A minibinder against the G domain of the GTPase Era

The starting design is an 89-residue minibinder that lays a β-sheet across the Era-type G domain of the GTPase Era from Buchnera aphidicola subsp. Schizaphis graminum. All structures and binding effects here are model predictions and may differ from what experiments would show.

Target sequence: YCGYIAIVGKPNVGKSTLINEIIENEISITSKKKNTTQKNILGIKTKQLHQFIYVDTPGIYLNNEKDDSFKIIKSSILILFIVDRTVWKTDDEIVLNKIKKNKIPIICVINKIDKILDKSIILPHINFLLKKINPIEIIPISAKKRENIVLLENLIYPYLPN

Starting design: MSLEEQLLEFAEKMVKLVIDTLIMEGELGDNHPILGNARKKGDKIKISLFIWEKKTDNLYYLAITYDLKTKEFKLNSEEEEKVYKELMQ

Computed backbone of the complex, before any changes:
């Protein structure tokens, strides 16, 4: 059993760092034949009889209608929407509207909380994101410090088919 | 009021109850702002808690599930039990 998890987030939000912390040294060996519908794979994690395939969707923020990112989203069981600390701008709003149309569950991941000097601003921002995104789960993490990564995995695991 | 609205009100009361219990049992005073969120998934109400401990500038995340059939609360994993123990000392 396997499921595709689409990763949505701006460049430098820590997508690769997060996925590297999730995987258990299981790196997909990409065939030279390619890059069919599953290019942009960030990592694959196998747990028991299940495979979680984490796929990047860079075309979502670039507004490239011919990019495969929209096809990846539609075939995914879950979207990880990764946001940077307390940053939310117009391009995030546009991207959110595009991904919500697919009615695929969204987990909101607030990364880089270790870089926030005064964490009092996090609670109001979480409340804002809950209302804005209406995600099925929201979790603050630090991929760099490996804070709450196990908790994030526990939120993802129940969504694997069967 | 619809059934869905009644379940949401119940879930909000559950969030308040859980927060009040944590404050009482953990001696979490004015220096521990808490944000709670509840959502329904099947026969379960999932409660997420975000706790900011001002003195240490630590942010805690805790997830608790209430099962509508068994009427029991539980922490979702050993990792969440670790977080709970850190809060409660």
């Amino acid at each position: 059993y396997c499921g595709y998890i689409a990763i949505v987030g701006k460049p430098n939000v820590g997508k690769s760092t997060l996925i590297n912390e999730i995987i258990e040294n299981e790196i997909s060996i990409t065939s030279k034949k390619k890059n069919t519908t599953q290019k942009n794979i960030l990592g694959i994690k196998t747990k028991q009889l299940h495979q979680f395939i984490y796929v990047d969707t860079p075309g979502i923020y670039l507004n490239n209608e011919k990019d495969d990112s929209f096809k990846i989203i539609k075939s995914s069981i879950l979207i990880l929407f990764i946001v940077d600390r307390t940053v939310w701008k117009t391009d995030d709003e546009i991207v959110l509207n595009k991904i919500k149309k697919n009615k695929i569950p969204i987990i909101c991941v607030i990364n880089k909380i270790d870089k926030i000097l005064d964490k009092s601003i996090i609670l109001p921002h979480i409340n804002f994101l809950l209302k804005k995104i209406n995600p099925i789960e929201i979790i603050p993490i630090s991929a760099k410090k490996r804070e709450n990564i196990v908790l994030l995995e526990n939120l993802i695991y129940p969504y694997l088919p069967n | 009021m619809s059934l869905e609205e009644q379940l949401l009100e119940f879930a909000e009361k559950m969030v308040k109850l859980v927060i009040d219990t944590l404050i009482m049992e953990g001696e979490l005073g004015d220096n521990h702002p808490i944000l709670g969120n509840a959502r329904k998934k099947g026969d379960k109400i999932k409660i997420s808690l975000f706790i900011w401990e001002k003195k240490t500038d630590n942010l805690y995340y805790l997830a608790i599930t209430y099962d509508l059939k068994t009427k029991e609360f539980k922490l979702n994993s050993e990792e969440e039990e670790k977080v709970y123990k850190e809060l409660m000392q």

The binder's second, third and fourth strands cover the target helix bearing Leu123, Ile126 and Leu130 and the target strand from Glu137 to Pro140. A binder loop and the second helix reach target Val150, Leu151 and Asn154. Each variant is made from, and compared with, the best design so far, called the reference.

The first variant changes Lys41 to Glu, Asp57 to Asn, Leu68 to Glu and Glu80 to Asp. Lys41 touches target Tyr159, Asp57 hydrogen-bonds to the target's Lys119 backbone near Asp118, Glu80 meets target Leu151, and Leu68 has no steady contact. When these replacements are introduced, the predicted complex is tighter, and the variant becomes the reference. Asn57 adds a hydrogen bond to the target's Leu117 backbone and removes a like-charge pairing, a plausible but unisolated cause.

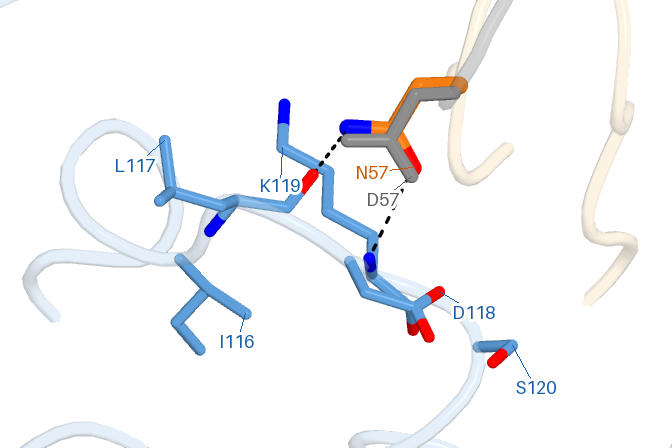
Asp57 to Asn beside target residues Ile116 to Ser120, with the old side chain gray, the new one orange and the target blue. These views use one predicted model apiece and draw its polar contacts as dashes; the text follows the consensus of the predictions, so the two can differ.

The next variant changes Phe50 to Asn, Asn57 back to Asp and Ser77 to Thr. Phe50, on the third strand, rests on target Ile126, Ile138 and Pro140, and Ser77, in the loop, bonds to target Asn154. With these replacements, the binder is predicted to grip the target far better, and all are carried forward. Position 57 loses its extra bond, but the first strand engages, with Ile23 against target Leu130 and Lys131 and Glu25 bonded to target Asn127. This wider footprint may explain the gain.

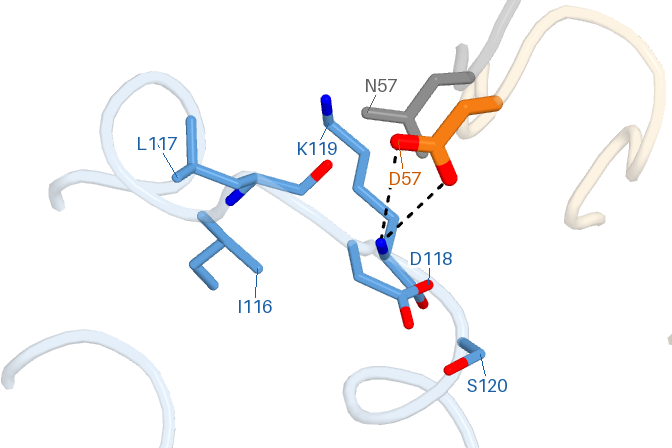
Asn57 to Asp beside target Leu117, Asp118 and Lys119.

Pro33, which grazes target Leu123, is then changed to Lys, along with Asp57 to Asn and Thr77 to Ser. In the model, this variant seems to bind about as strongly as the reference, which stands. Asn57 regains its second backbone bond, perhaps offset by binder Arg39 leaving target Ile136 and Glu137.

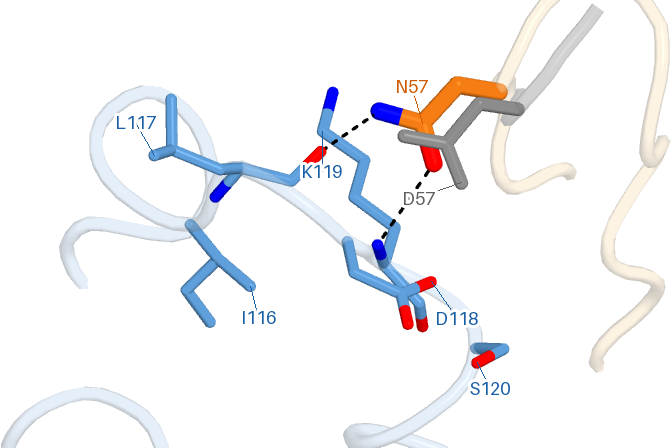
Asp57 to Asn beside target Leu117, Asp118 and Lys119.

Another variant combines Ser48 to Arg, Tyr61 to Trp and Thr77 to Lys. Ser48 bonds to target Glu137, and Tyr61, on the fourth strand, lies against target Ile139, Leu151 and Leu155. Under these replacements, the interface is expected to become far weaker. No reliable pose emerges, possibly because the larger side chains cannot fit.

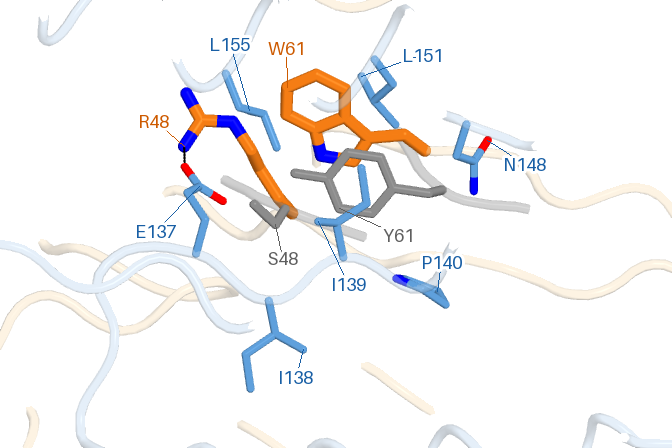
Tyr61 to Trp and Ser48 to Arg, with target Glu137, Ile139, Leu151 and Leu155.

Glu25 to Met, Arg39 to Lys and Leu59 to Ile alter the respective partners of target Asn127, of Ile136 and Glu137, and of Ile122 and Pro140. In this variant, the computed interaction is greatly weakened. Lys39 keeps the salt bridge and Ile59 the packing, but Met25 cannot replace the hydrogen bond and Ile23 also disengages, which points to the first strand.

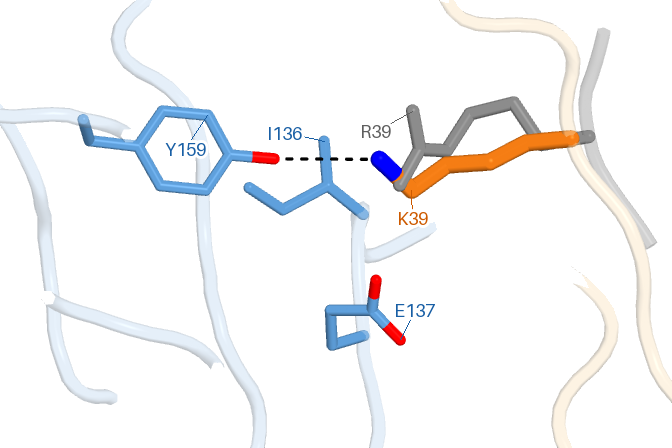
Arg39 to Lys, with target Ile136, Glu137 and Tyr159.

Asn37, which touches target Leu130, is changed to Phe, together with Arg39 to Tyr, Asn50 to Val over target Ile126 and Pro140, and Tyr61 to Met. When these are introduced, the predicted complex is far weaker. The binder's placement is too uncertain for contacts to explain why.

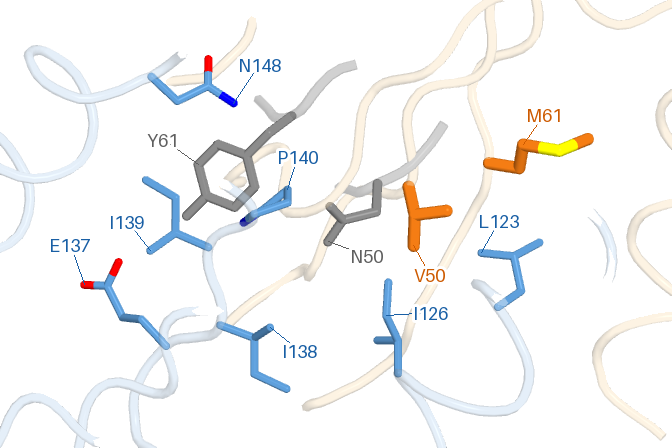
Asn50 to Val and Tyr61 to Met, with target Ile126, Ile139 and Pro140.

Arg39 to Lys, at the salt bridge to target Glu137, is next joined by Asn50 to Phe, Asp57 to Asn and Thr77 to Ser. With these, the modelled binder grips the target far worse. Phe50 recovers target Ile138, but Ile23 and Glu25 lose their contacts, again implicating the first strand.

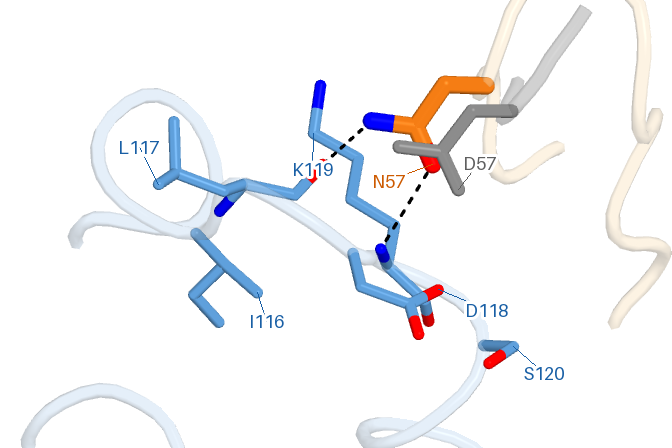
Asp57 to Asn, with target residues Ile116 to Ser120.

Asn50 to Leu and Tyr61 to Phe, both over hydrophobic target residues, accompany Glu79 to Trp, where the glutamate lies against target Val150 and Leu151. This variant seems, by prediction, to bind far less strongly than the reference. Without a dependable pose, the loss of the tyrosine hydroxyl cannot be weighed against the other changes.

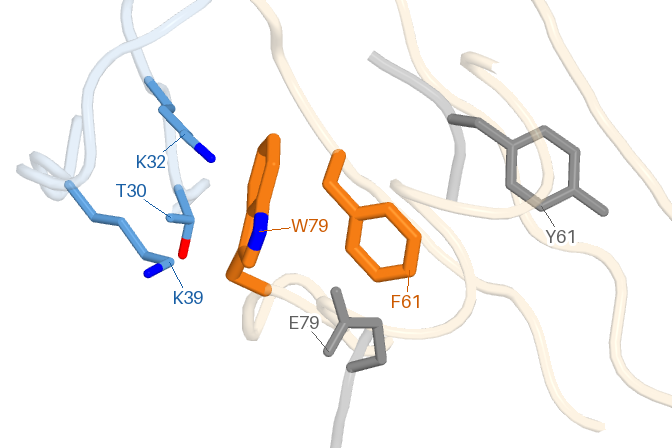
Tyr61 to Phe and Glu79 to Trp, with the reference laid onto the variant's pose and target Thr30, Lys32 and Lys39 drawn.

Ser48 to Arg, Asp57 to Glu and Tyr61 to Ile replace partners of target Glu137, Lys119 and Ile139. Under these replacements, the interface is expected to become much weaker. The pose is again unresolved, although a branched isoleucine may fill the place of a flat ring poorly.

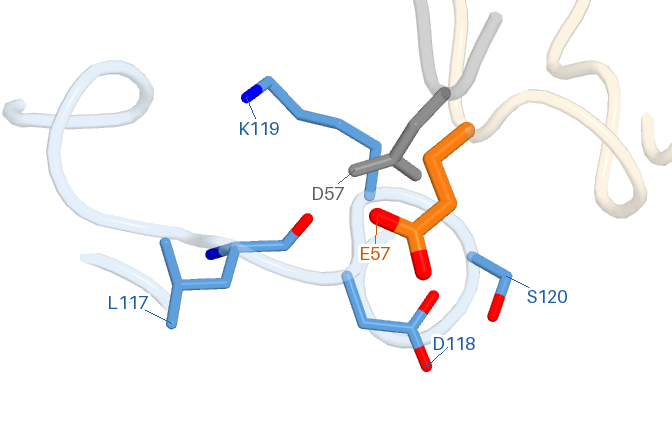
Asp57 to Glu, with target residues Leu117 to Ser120.

A further variant carries Ile34 to Trp, Trp52 to Leu, Thr77 to Asn and Asp80 to Phe. Trp52 covers target Lys119, Ser120 and Leu123, whereas Ile34 and Asp80 only brush the target. Here the computed interaction is greatly weakened. Leu52 misses target Leu123, Asn77 loses target Asn154, and the first strand lets go; any of these could contribute.

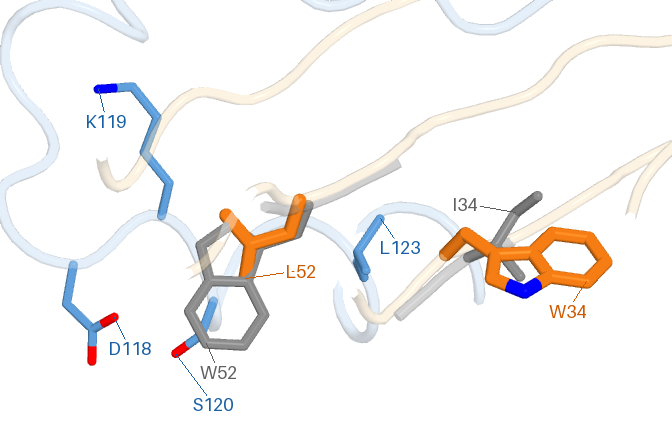
Trp52 to Leu and Ile34 to Trp, with target Lys119, Ser120 and Leu123.

Ile19, a loop residue without steady target contact, is changed to Gly, alongside Asn50 to Phe and Thr77 to Ser. When these are introduced, the predicted complex is about as tight, and the reference stays. Phe50 reaches target Ile138, Ser77 bonds to target Asn154, and the first strand holds. Asn50 and Thr77 thus appear dispensable, at least with Gly19 present.

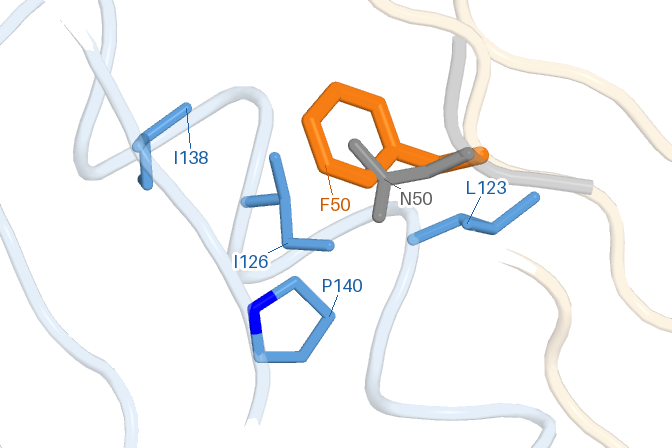
Asn50 to Phe, with target Leu123, Ile126, Ile138 and Pro140.

Ile23 to Phe, Tyr61 to Val and Glu79 to Trp change the packing at target Leu130, Ile139 and Val150, respectively. With these, the binder is predicted to grip far worse. It has no trustworthy pose, as in every earlier variant lacking Tyr61, which suggests that this residue helps seat the sheet.

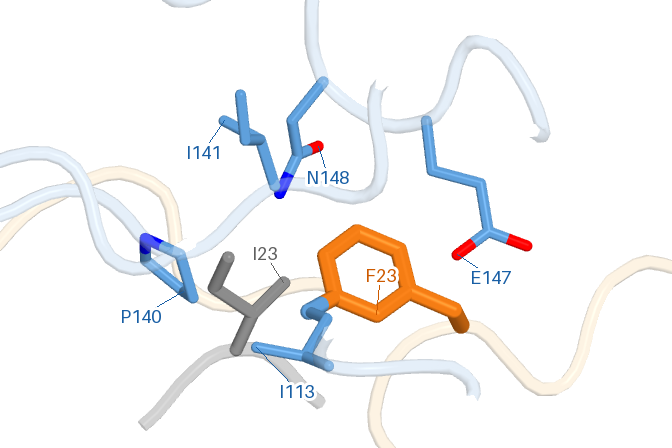
Ile23 to Phe, with the reference laid onto the variant's pose and target Ile113, Pro140, Ile141, Glu147 and Asn148 drawn.

Pro33 to Lys, near target Leu123, and Asp57 to Asn, near target Asp118, now come with Tyr66 to Lys, at a position with no steady contact. In the model, this variant seems to bind slightly more strongly, and it becomes the reference. Asn57 bonds to the target backbone at Leu117 and Lys119, and Leu59 gains target Lys119, though Trp52 loses target Leu123. Relief of charge repulsion may help, but the mixed results with Asn57 imply that any benefit depends on context.

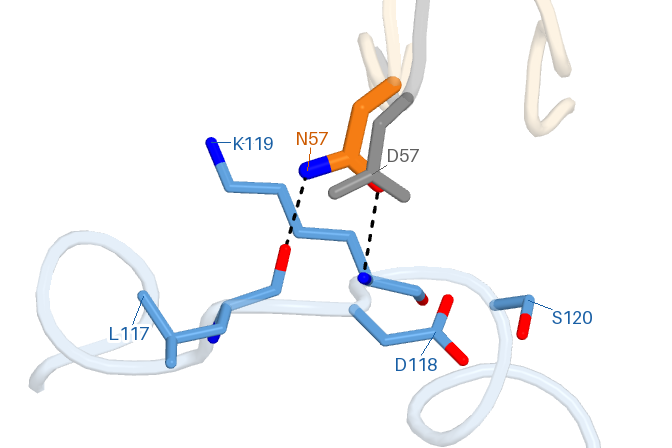
Asp57 to Asn, with target residues Leu117 to Ser120.

Lys13 to Glu, outside the interface, is combined with Asn50 to Tyr, over target Ile126 and Pro140, and Trp52 to Tyr, over target Lys119 and Ser120. Under these replacements, the interface is expected to become neither stronger nor weaker, and they are not kept. Tyr50 bonds to target Glu137 and the Ile138 backbone, but binder Arg39 loses its salt bridge, perhaps an even exchange.

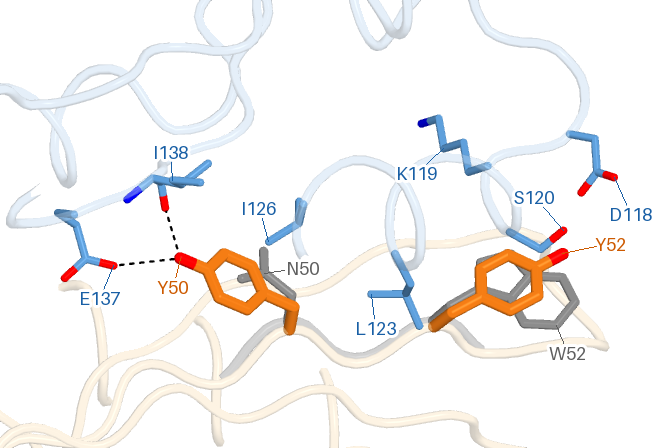
Asn50 to Tyr and Trp52 to Tyr, with target Lys119, Leu123, Ile126, Glu137 and Ile138.

Leu22, which has no steady contact, is changed to Ile, with Arg39 to Lys at target Glu137 and Leu59 to Ile at target Lys119, Ile122 and Pro140. In this variant, the computed interaction is preserved, and the reference is unchanged. Lys39 reproduces the arginine's bonds, while Ile59 keeps only target Ile122. This tolerance suggests that Glu25 to Met drove the earlier loss with the same pair, although the backgrounds differ.

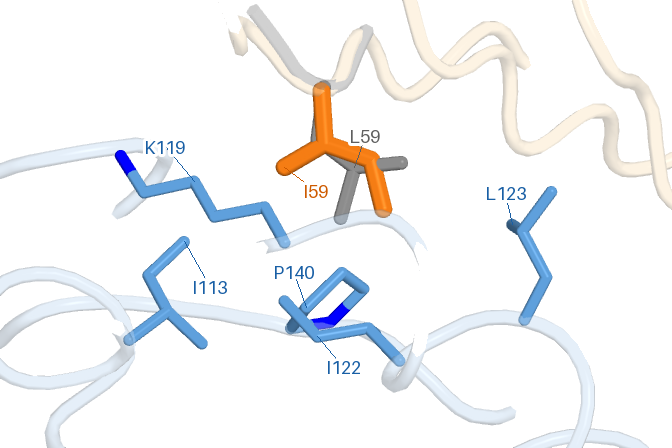
Leu59 to Ile, with target Lys119, Ile122 and Pro140.

Lys33 to Ile, Trp52 to Tyr and Thr77 to Ser alter neighbours of target Leu123, Ser120 and Asn154. When these are introduced, the predicted complex is essentially no different, and the reference stands. Ile33 and Tyr52 both reach target Leu123, but binder Leu35 leaves it and Arg39 loses its salt bridge, so gains and losses may cancel.

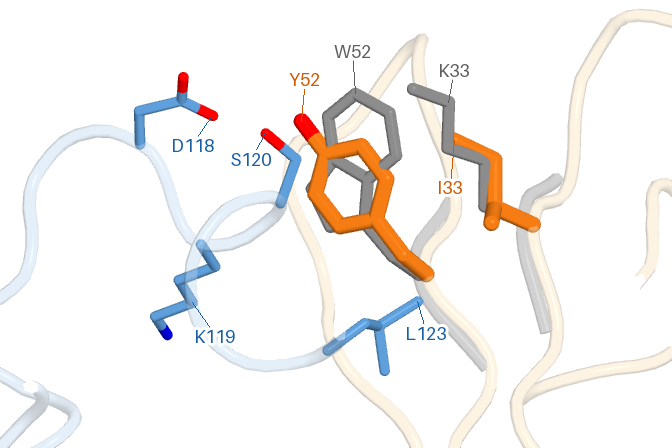
Trp52 to Tyr and Lys33 to Ile, with target Lys119, Ser120 and Leu123.

The best design overall is the reference that introduces Lys66, and it is predicted to bind far better than the start. It carries Pro33 to Lys, Lys41 to Glu, Phe50 to Asn, Asp57 to Asn, Tyr66 to Lys, Leu68 to Glu, Ser77 to Thr and Glu80 to Asp.

Final design: MSLEEQLLEFAEKMVKLVIDTLIMEGELGDNHKILGNARKEGDKIKISLNIWEKKTNNLYYLAITKDEKTKEFKLNTEEDEKVYKELMQ

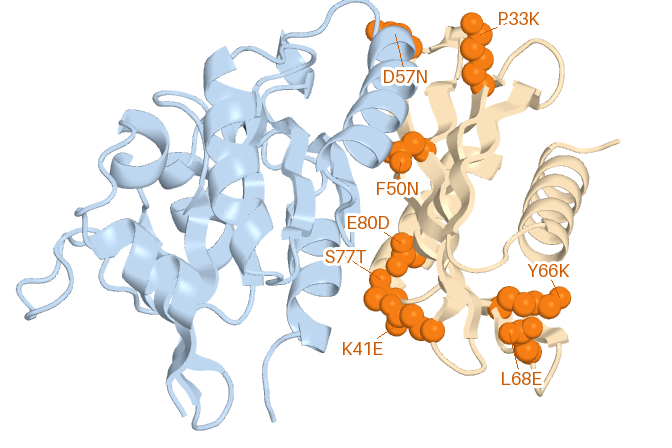
The final complex, with the target pale blue, the binder pale orange and side chains that differ from the start as orange spheres.

The predictions favor a broad sheet with hydrophobic contacts secured by hydrogen bonds. The clearest preferences, though inferred from combined replacements, are for Tyr61 against target Ile139, Leu151 and Leu155, and for an engaged first strand, with aliphatic Ile23 on target Leu130 and Lys131 and polar Glu25 at target Asn127. Binder Leu35 and Leu59 cover further hydrophobic surface, and Glu79 lies against target Val150 and Leu151.

The favored designs also have a positive side chain at binder position 39 near target Glu137, an aromatic ring at 52, Asn or Asp at 57 to bond to the target backbone, and a small hydroxyl side chain at 77 for target Asn154. Position 50 accepts Asn, Phe or Tyr in suitable backgrounds. The predictions argue against replacing Tyr61, adding several bulky residues at once, or gaining a local contact at the expense of the first strand.